User: The target is a helix-turn-helix domain-containing protein from Staphylococcus: MIERHKKLIKLFLSNPYTYLSANEIAEYLNVSNRTVRNDIKILNDKFENTIIKSAKSKGYVLNNQ

The starting antibody Fv, with heavy (HC) and light (LC) chains each numbered sequentially, is: VH: EVQLVESGGGLVQPKGSLKLSCAASGFVFFVSNMNWVRQAPGKGLEWVARILRKQDSYATYYADSVKDRFTISRDDSQSMLYLQMNNLKTEDTAMYYCVRAQLITPNDPTYSYLDYWGQGTLVTVSA VL: DIQMTQSTSSLSASLGDRVTISCRASQDISNFLNWYQQKPDGTVKVLIYYASSLQSGVPSRFSGSGSGTDYSLTISNLEQEDIATYFCQQSSSTLATFGGGTKLEIK

This is the structural model for those sequences.
């Protein structure tokens, strides 16, 4: 797993109930919003489960289920 | 590791002013909601103020006892939290803690708990 | 404002005891009740959030219970390091308020 994906996972684990916008994640990782969306898709596919879920207009949050 | 280091406390006369600072490290400051909590000598804890993250428009909330005299602010580029205290009263004498909030529910910063506390900085307001 | 009352300001117990600290809210706070520990040196940490959720890294001998207006913190098998003052705090309104604290001493 690449270092950027480890940072992304740690960010969500450290903020388990916080909706993080694509802009916030992109700013933290120093990448584009498109890269953030692609990274989340890659991680969800890798774990064969939605570990990070999206909510329209709110952003992304850890799937605590 | 999460660290919150307060500074700027000291002795000040009534009606004076003082500005507290809190240096944050070990977590992503700009996505976090921040608080000040105080404790008068020999007394309990009293919540003072809250400032929300940038994504929530830096909204601010104050205890009635300090409203219109204290101003909470932050500088995300420096990971700093501030408390500007004006028109100080002897009742403001306390240890002031910089505190990070963690949400309990996704939608409302009211529903939170205070998960990391600094060591505090002492403010003494004495004639 | 929501008033938070810890009717016992000081409590003495022996090592190994089970200790219960009570907290009452002036109105229903729907389990939005947190517990904090303040050590004698002044350091503060959260123990329990949302009435009964144990914070990561907190020993399992700490537990929280209650609902509505009445809440409790229980410390089973009391240890020397548990000498502290314990505060409840409601987070059901924008004006967060703390209880007056309960100082726990070892006999």
């Amino acid at each position: 797993m690449i270092e950027r994906h480890k940072k992304l996972i740690k960010l969500f684990l450290s903020n388990p109930y916080t909706y993080l916008s694509a802009n916030e994640i992109a700013e933290y990782l120093n990448v584009s919003n498109r890269t953030v969306r692609n990274d989340i898709k890659i991680l969800n596919d890798k774990f064969e489960n939605t570990i990070i879920k999206s909510a329209k207009s709110k952003g992304y949050v850890l799937n605590n289920q | 590791e999460v660290q919150l280091v307060e500074s700027g406390g000291g002795l000040v006369q009534p009606k004076g002013s003082l500005k507290l600072s809190c240096a944050a490290s070990g977590f992503v400051f700009f996505v976090s909601n921040m608080n000040w909590v105080r404790q008068a000598p020999g007394k309990g804890l009293e919540w003072v103020a809250r400032i929300l993250r940038k994504q929530d428009s830096y909204a601010t909330y104050y205890a009635d006892s300090v409203k219109d005299r204290f101003t909470i602010s932050r500088d995300d580029s420096q990971s700093m939290l501030y408390l500007q205290m004006n028109n100080l009263k002897t009742e403001d004498t306390a240890m002031y803690y910089c505190v990070r909030a963690q949400l309990i529910t996704p939608n409302d910063p009211t529903y939170s708990y205070l998960d990391y506390w600094g060591q505090g900085t002492l403010v003494t307001v004495s004639a | 404002d929501i008033q938070m009352t810890q009717s016992t300001s000081s409590l003495s117990a022996s090592l190994g005891d089970r200790v219960t600290i009570s907290c009452r809210a002036s109105q229903d706070i729907s389990n939005f009740l947190n517990w904090y520990q303040q050590k004698p040196d002044g350091t503060v940490k959260v123990l329990i959030y949302y009435a009964s959720s144990l914070q990561s890294g907190v020993p399992s001998r700490f537990s929280g219970s209650g609902s509505g207006t009445d809440y409790s913190l229980t410390i089973s098998n009391l240890e020397q390091e548990d000498i502290a003052t314990y505060f409840c705090q409601q987070s059901s309104s924008t004006l967060a308020t703390f209880g007056g604290g309960t100082k726990l001493e070892i006999k």

Advisor: All structures here, and all verdicts on whether binding rises, falls or holds, are computed rather than measured.

User: HC Q102 hydrogen-bonds to the backbone of target S14. What does Q102Y do?

Advisor: It is predicted to be very harmful, and no reliable pose emerges. A rigid tyrosine probably cannot reproduce glutamine's backbone bond.

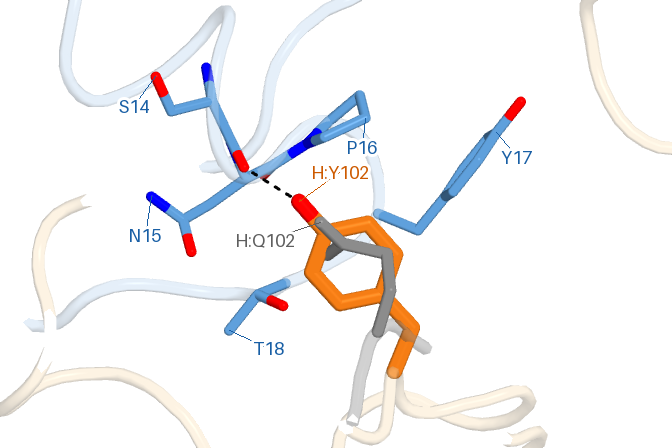
HC Q102Y near target S14, with the old side chain gray, the new one orange and target residues blue. The close-ups each come from a single predicted structure, whose polar contacts are dashed; only those that persist from model to model count as bonds in the text.

User: HC F30 rests against target E24, E27 and Y28. How about F30Y?

Advisor: The mutant is inferior by the score. Tyrosine keeps the packing and bonds to the backbone of target E24 and Y28, but HC Q55 loses its bond to target S21. Fitting the hydroxyl may shift neighboring loops.

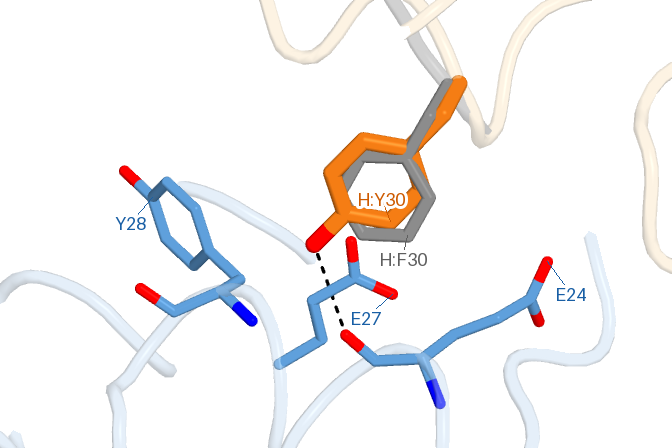
HC F30Y beside target E24, E27 and Y28.

User: And HC V31G? The valine contacts target L20 and E24.

Advisor: By the model, it is far less likely to bind, with no dependable pose. Glycine presumably leaves a gap over target L20 and loosens the loop.

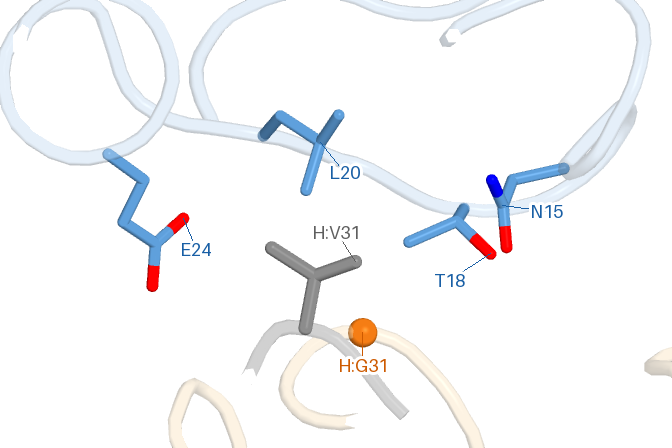
HC V31G with target L20 and E24.

User: Next is HC V28I+P106G. V28 lies against target L11 and Y28, and P106 against target Y19.

Advisor: The pair is predicted to be harmful. I28 keeps both contacts, but G106 only grazes target Y19, and HC L103 loses target Y17. New links from HC K54 to target E27 and HC Q102 to target T18 don't compensate. Losing proline's rigidity may be responsible, though neither mutation is tested alone.

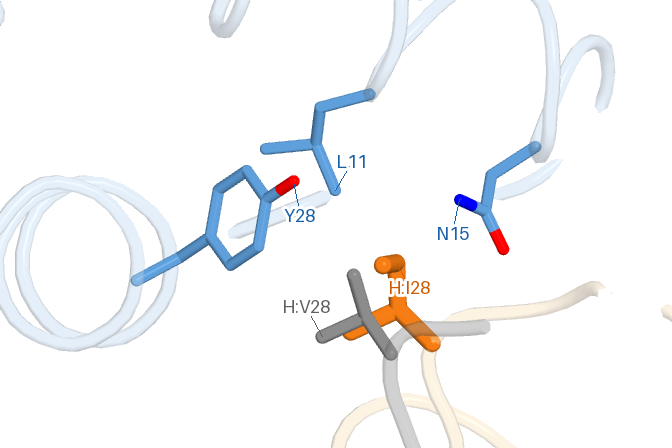
HC V28I near target L11 and Y28.

User: What about HC L103F+Y111R? L103 packs against target Y17 and T18, while Y111 has no lasting contact.

Advisor: This mutant is superior by the score and becomes the running best. F103 keeps the same partners, and R111 makes no stable contact. HC K54 gains a salt bridge to target E27, and HC N107 bonds to target Y19's backbone. An aromatic ring may suit target Y17, but the credit cannot be divided.

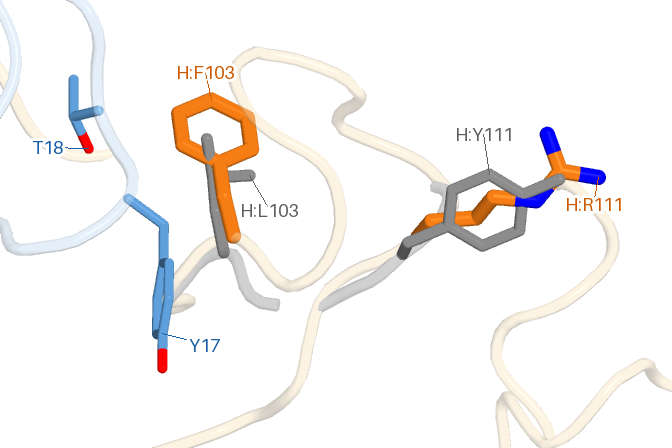
HC L103F+Y111R, with target Y17 and T18.

User: HC F30 covers target E24, E27 and Y28, and HC Q102 bonds to target S14. What happens with F30L+Q102A?

Advisor: Binding becomes much less likely, by the model. L30 reaches only target E27, and A102 holds nothing, although HC R53 adds packing against target E24. Both smaller side chains give up contacts, so either could be responsible.

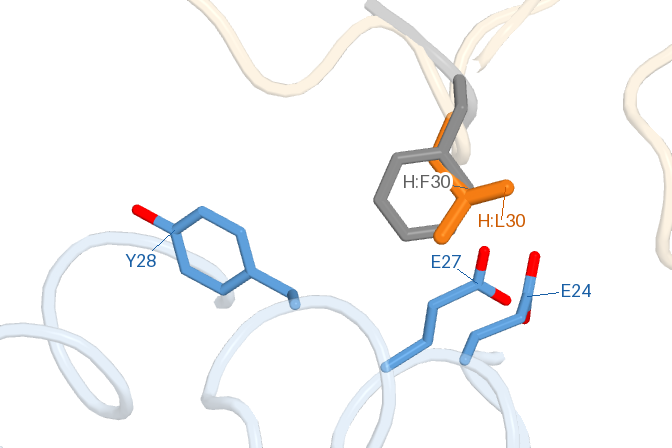
HC F30L beside target E24, E27 and Y28.

User: HC I104 just brushes target Y17. How does I104S fare?

Advisor: It is predicted to be helpful and joins the running best. Serine also just brushes that ring, but HC P106 now packs against target Y17 and trades its packing on target Y19 for a hydrogen bond through its own backbone. HC N107 lets go of target Y19. A small polar residue may let the loop settle differently.

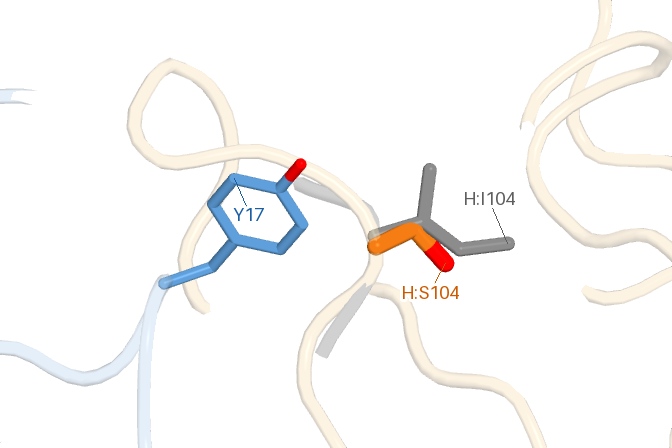
HC I104S near target Y17.

User: Consider HC V31F+R53E+F103T. V31 touches target L20 and E24, and F103 target Y17 and T18. R53 bonds to target Y19's backbone and forms a salt bridge with target E24.

Advisor: The score rates it far inferior, and the model finds no convincing pose. Placing glutamate opposite target E24 probably turns attraction into repulsion, though the other mutations may contribute.

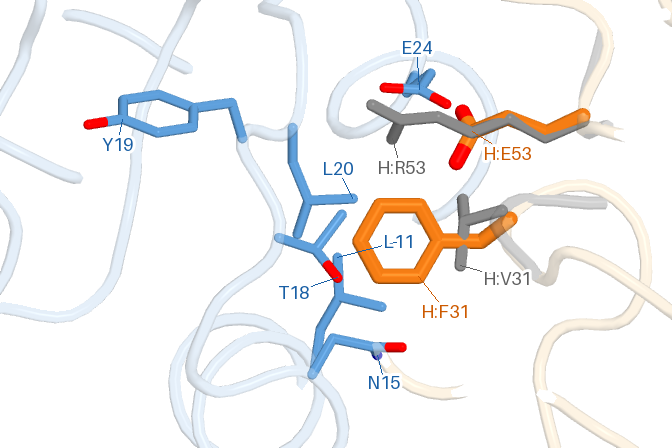
HC V31F+R53E laid onto the earlier design's pose, near target Y19, L20 and E24.

User: And HC V31K+S104F? V31 sits on target L20 and E24, while S104 skims target Y17.

Advisor: This is predicted to be severely harmful, without a trustworthy pose. Despite nearby target E24, lysine may be ill suited to covering target L20, and phenylalanine may crowd the other loop.

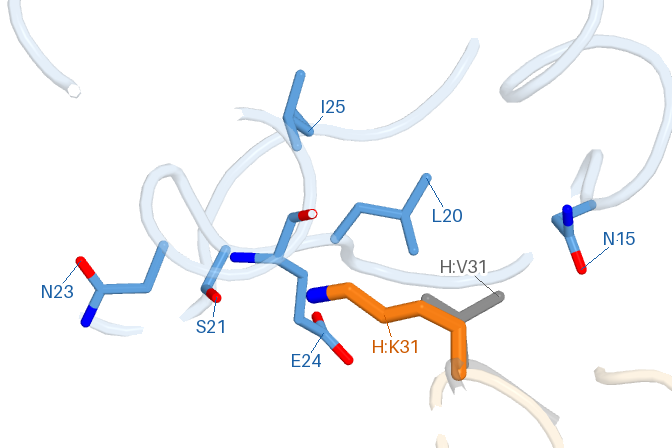
HC V31K laid onto the earlier design's pose, near target L20 and E24.

User: What if HC S104, with its light touch on target Y17, alone changes, as S104L?

Advisor: The mutant is much less likely to bind, by the model. Leucine scarcely meets target Y17. HC P106 loses that ring and its backbone bond, and both it and HC N107 return to packing against target Y19. Bulk here apparently undoes the arrangement serine allows.

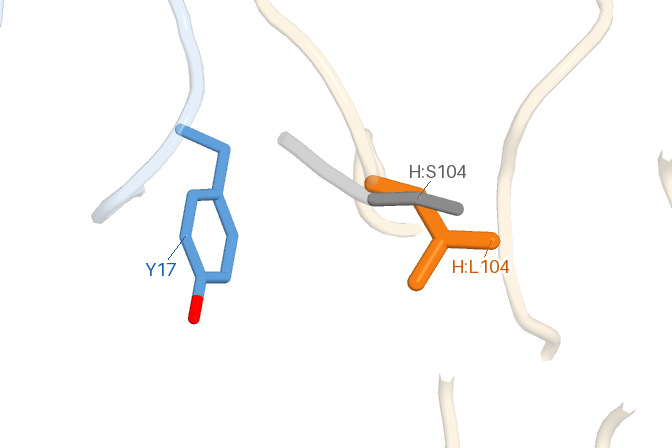
HC S104L near target Y17.

User: Next comes HC Q55K+F103L+S104I. Q55 bonds to target S21 and touches target E24, F103 contacts target Y17 and T18, and S104 grazes target Y17.

Advisor: By the score, it is greatly inferior. K55 lies against target S21 and E24 without a hydrogen bond or salt bridge. L103 and I104 retain their partners, but HC P106 loses its backbone bond and LC Y49 loses target Y17. Reverting these positions plausibly erases earlier gains, so lysine's share is unclear.

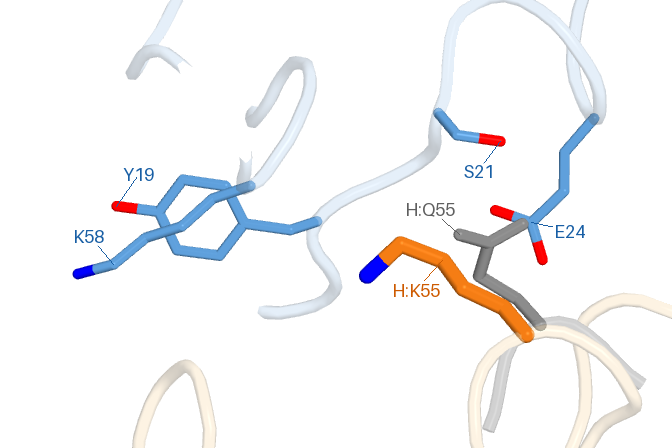
HC Q55K with target S21, E24 and K58.

User: How about HC V31I+Q55R+N107D? V31 contacts target L20 and E24, Q55 contacts target S21 and E24, and N107 has no steady partner.

Advisor: The model finds it more likely to bind, making it the running best. I31 keeps valine's partners, and D107 stays unengaged. R55 packs against target S21 and E24, forms a salt bridge with the latter, and bonds to the backbone of target Y19, S57 and K58. Arginine's many hydrogen-bond donors offer a likely explanation, though its effect isn't isolated.

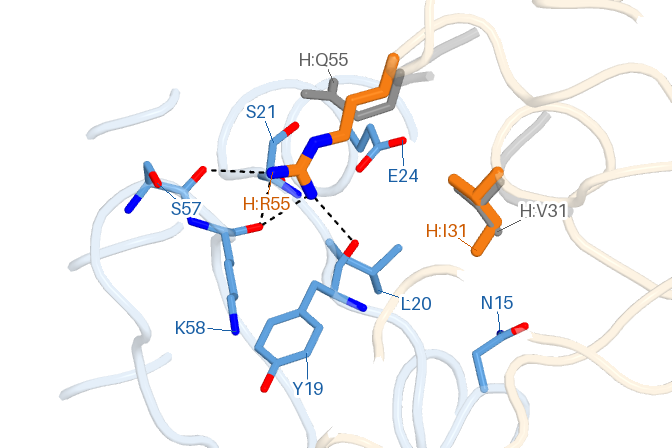
HC Q55R+V31I among target Y19, L20, E24, S57 and K58.

User: Now HC I31F+R55T with LC Y49F. I31 covers target L20 and E24, R55 holds that polar network, and Y49 stacks against and hydrogen-bonds to target Y17.

Advisor: Together they are predicted to be strongly harmful. T55 merely touches target E24, and F49 keeps its packing but lacks the bonding hydroxyl. F31 additionally reaches target L11, which HC V28 loses. The missing polar bonds probably outweigh the extra packing.

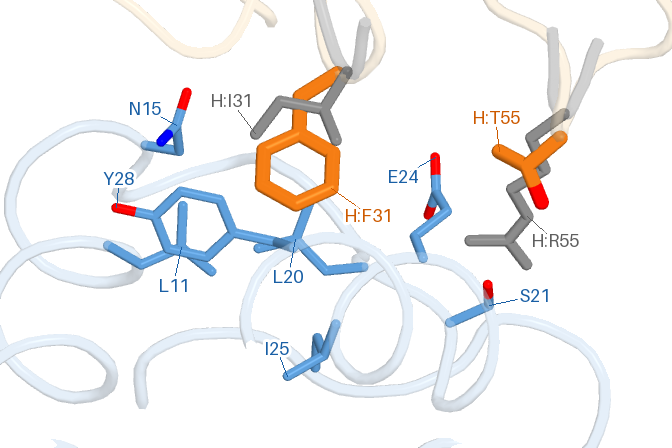
HC R55T+I31F near target L11, L20, S21 and E24.

User: What of HC V28P+F103M+P106M? V28 touches target L11 and Y28, and F103 target Y17 and T18. P106 contacts target Y17 and bonds to target Y19.

Advisor: It comes out inferior by the score. P28 loses target L11, while M103 keeps its partners. M106 spreads across target Y17, Y19 and V61 without the backbone bond. HC P109 loses target Y19, and LC Y49 its hydrogen bond. Flexible methionines may hold the loop less precisely.

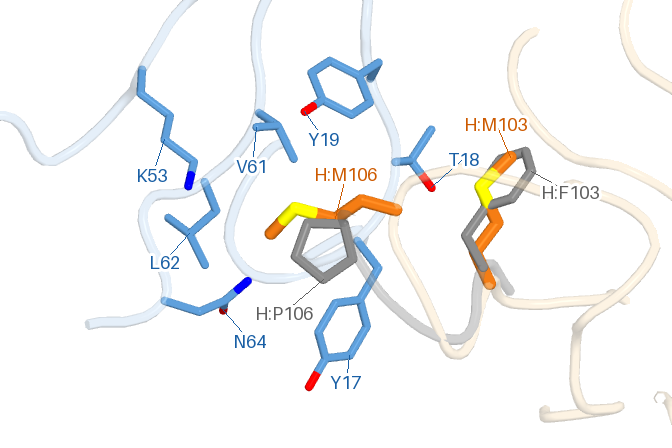
HC P106M+F103M with target Y17, T18, Y19 and V61.

User: And HC V28M+F103I? V28 rests on target L11 and Y28, and F103 on target Y17 and T18.

Advisor: Binding is far less likely, by the model. Both keep their partners, and M28 adds target E24. However, the hydrogen bonds from HC P106 and LC Y49 disappear, as does HC P109's packing. Position 103 may need its ring to organize these neighbors, though M28 could also matter.

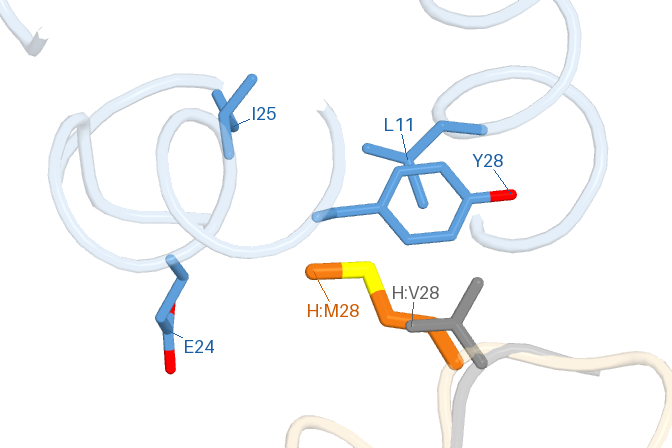
HC V28M near target L11, E24 and Y28.

User: Which design is best overall?

Advisor: The one carrying HC V31I+Q55R+L103F+I104S+N107D+Y111R, far superior to the start by the score and with a confidently predicted interface: VH: EVQLVESGGGLVQPKGSLKLSCAASGFVFFISNMNWVRQAPGKGLEWVARILRKRDSYATYYADSVKDRFTISRDDSQSMLYLQMNNLKTEDTAMYYCVRAQFSTPDDPTRSYLDYWGQGTLVTVSA VL: DIQMTQSTSSLSASLGDRVTISCRASQDISNFLNWYQQKPDGTVKVLIYYASSLQSGVPSRFSGSGSGTDYSLTISNLEQEDIATYFCQQSSSTLATFGGGTKLEIK

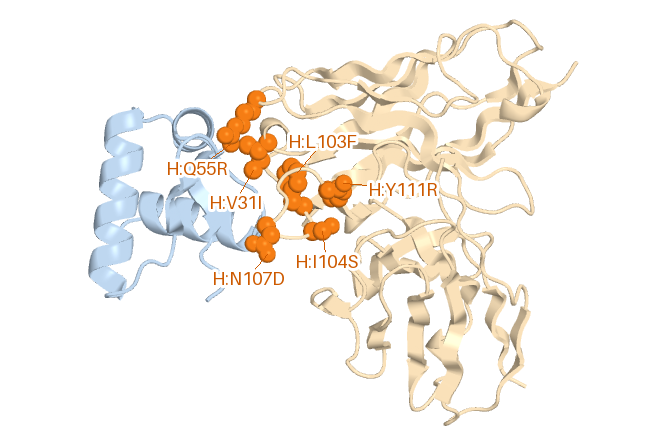
The final complex, with the target pale blue, the binder pale orange and side chains differing from the start as orange spheres.

User: What does this target want from a binder?

Advisor: The predictions favor hydrophobic cover on its helical surface: HC V28 on target L11 and Y28, F30 on target E24, E27 and Y28, and a medium branched side chain at HC 31 over target L20. They favor arginines at HC 53 and 55, pairing with target E24 and bonding to exposed backbone.

Along the target's S14 to Y19 stretch, they favor HC Q102 for backbone bonding, an aromatic F103, a small S104, and prolines at 106 and 109, with LC Y49 bonding to target Y17.

They disfavor glycine at HC 31, tyrosine at 30 or 102, and bulk at 104. Less certainly, since these come in combinations, they disfavor an acid at HC 53, a short residue at 55, and replacing F103 or P106.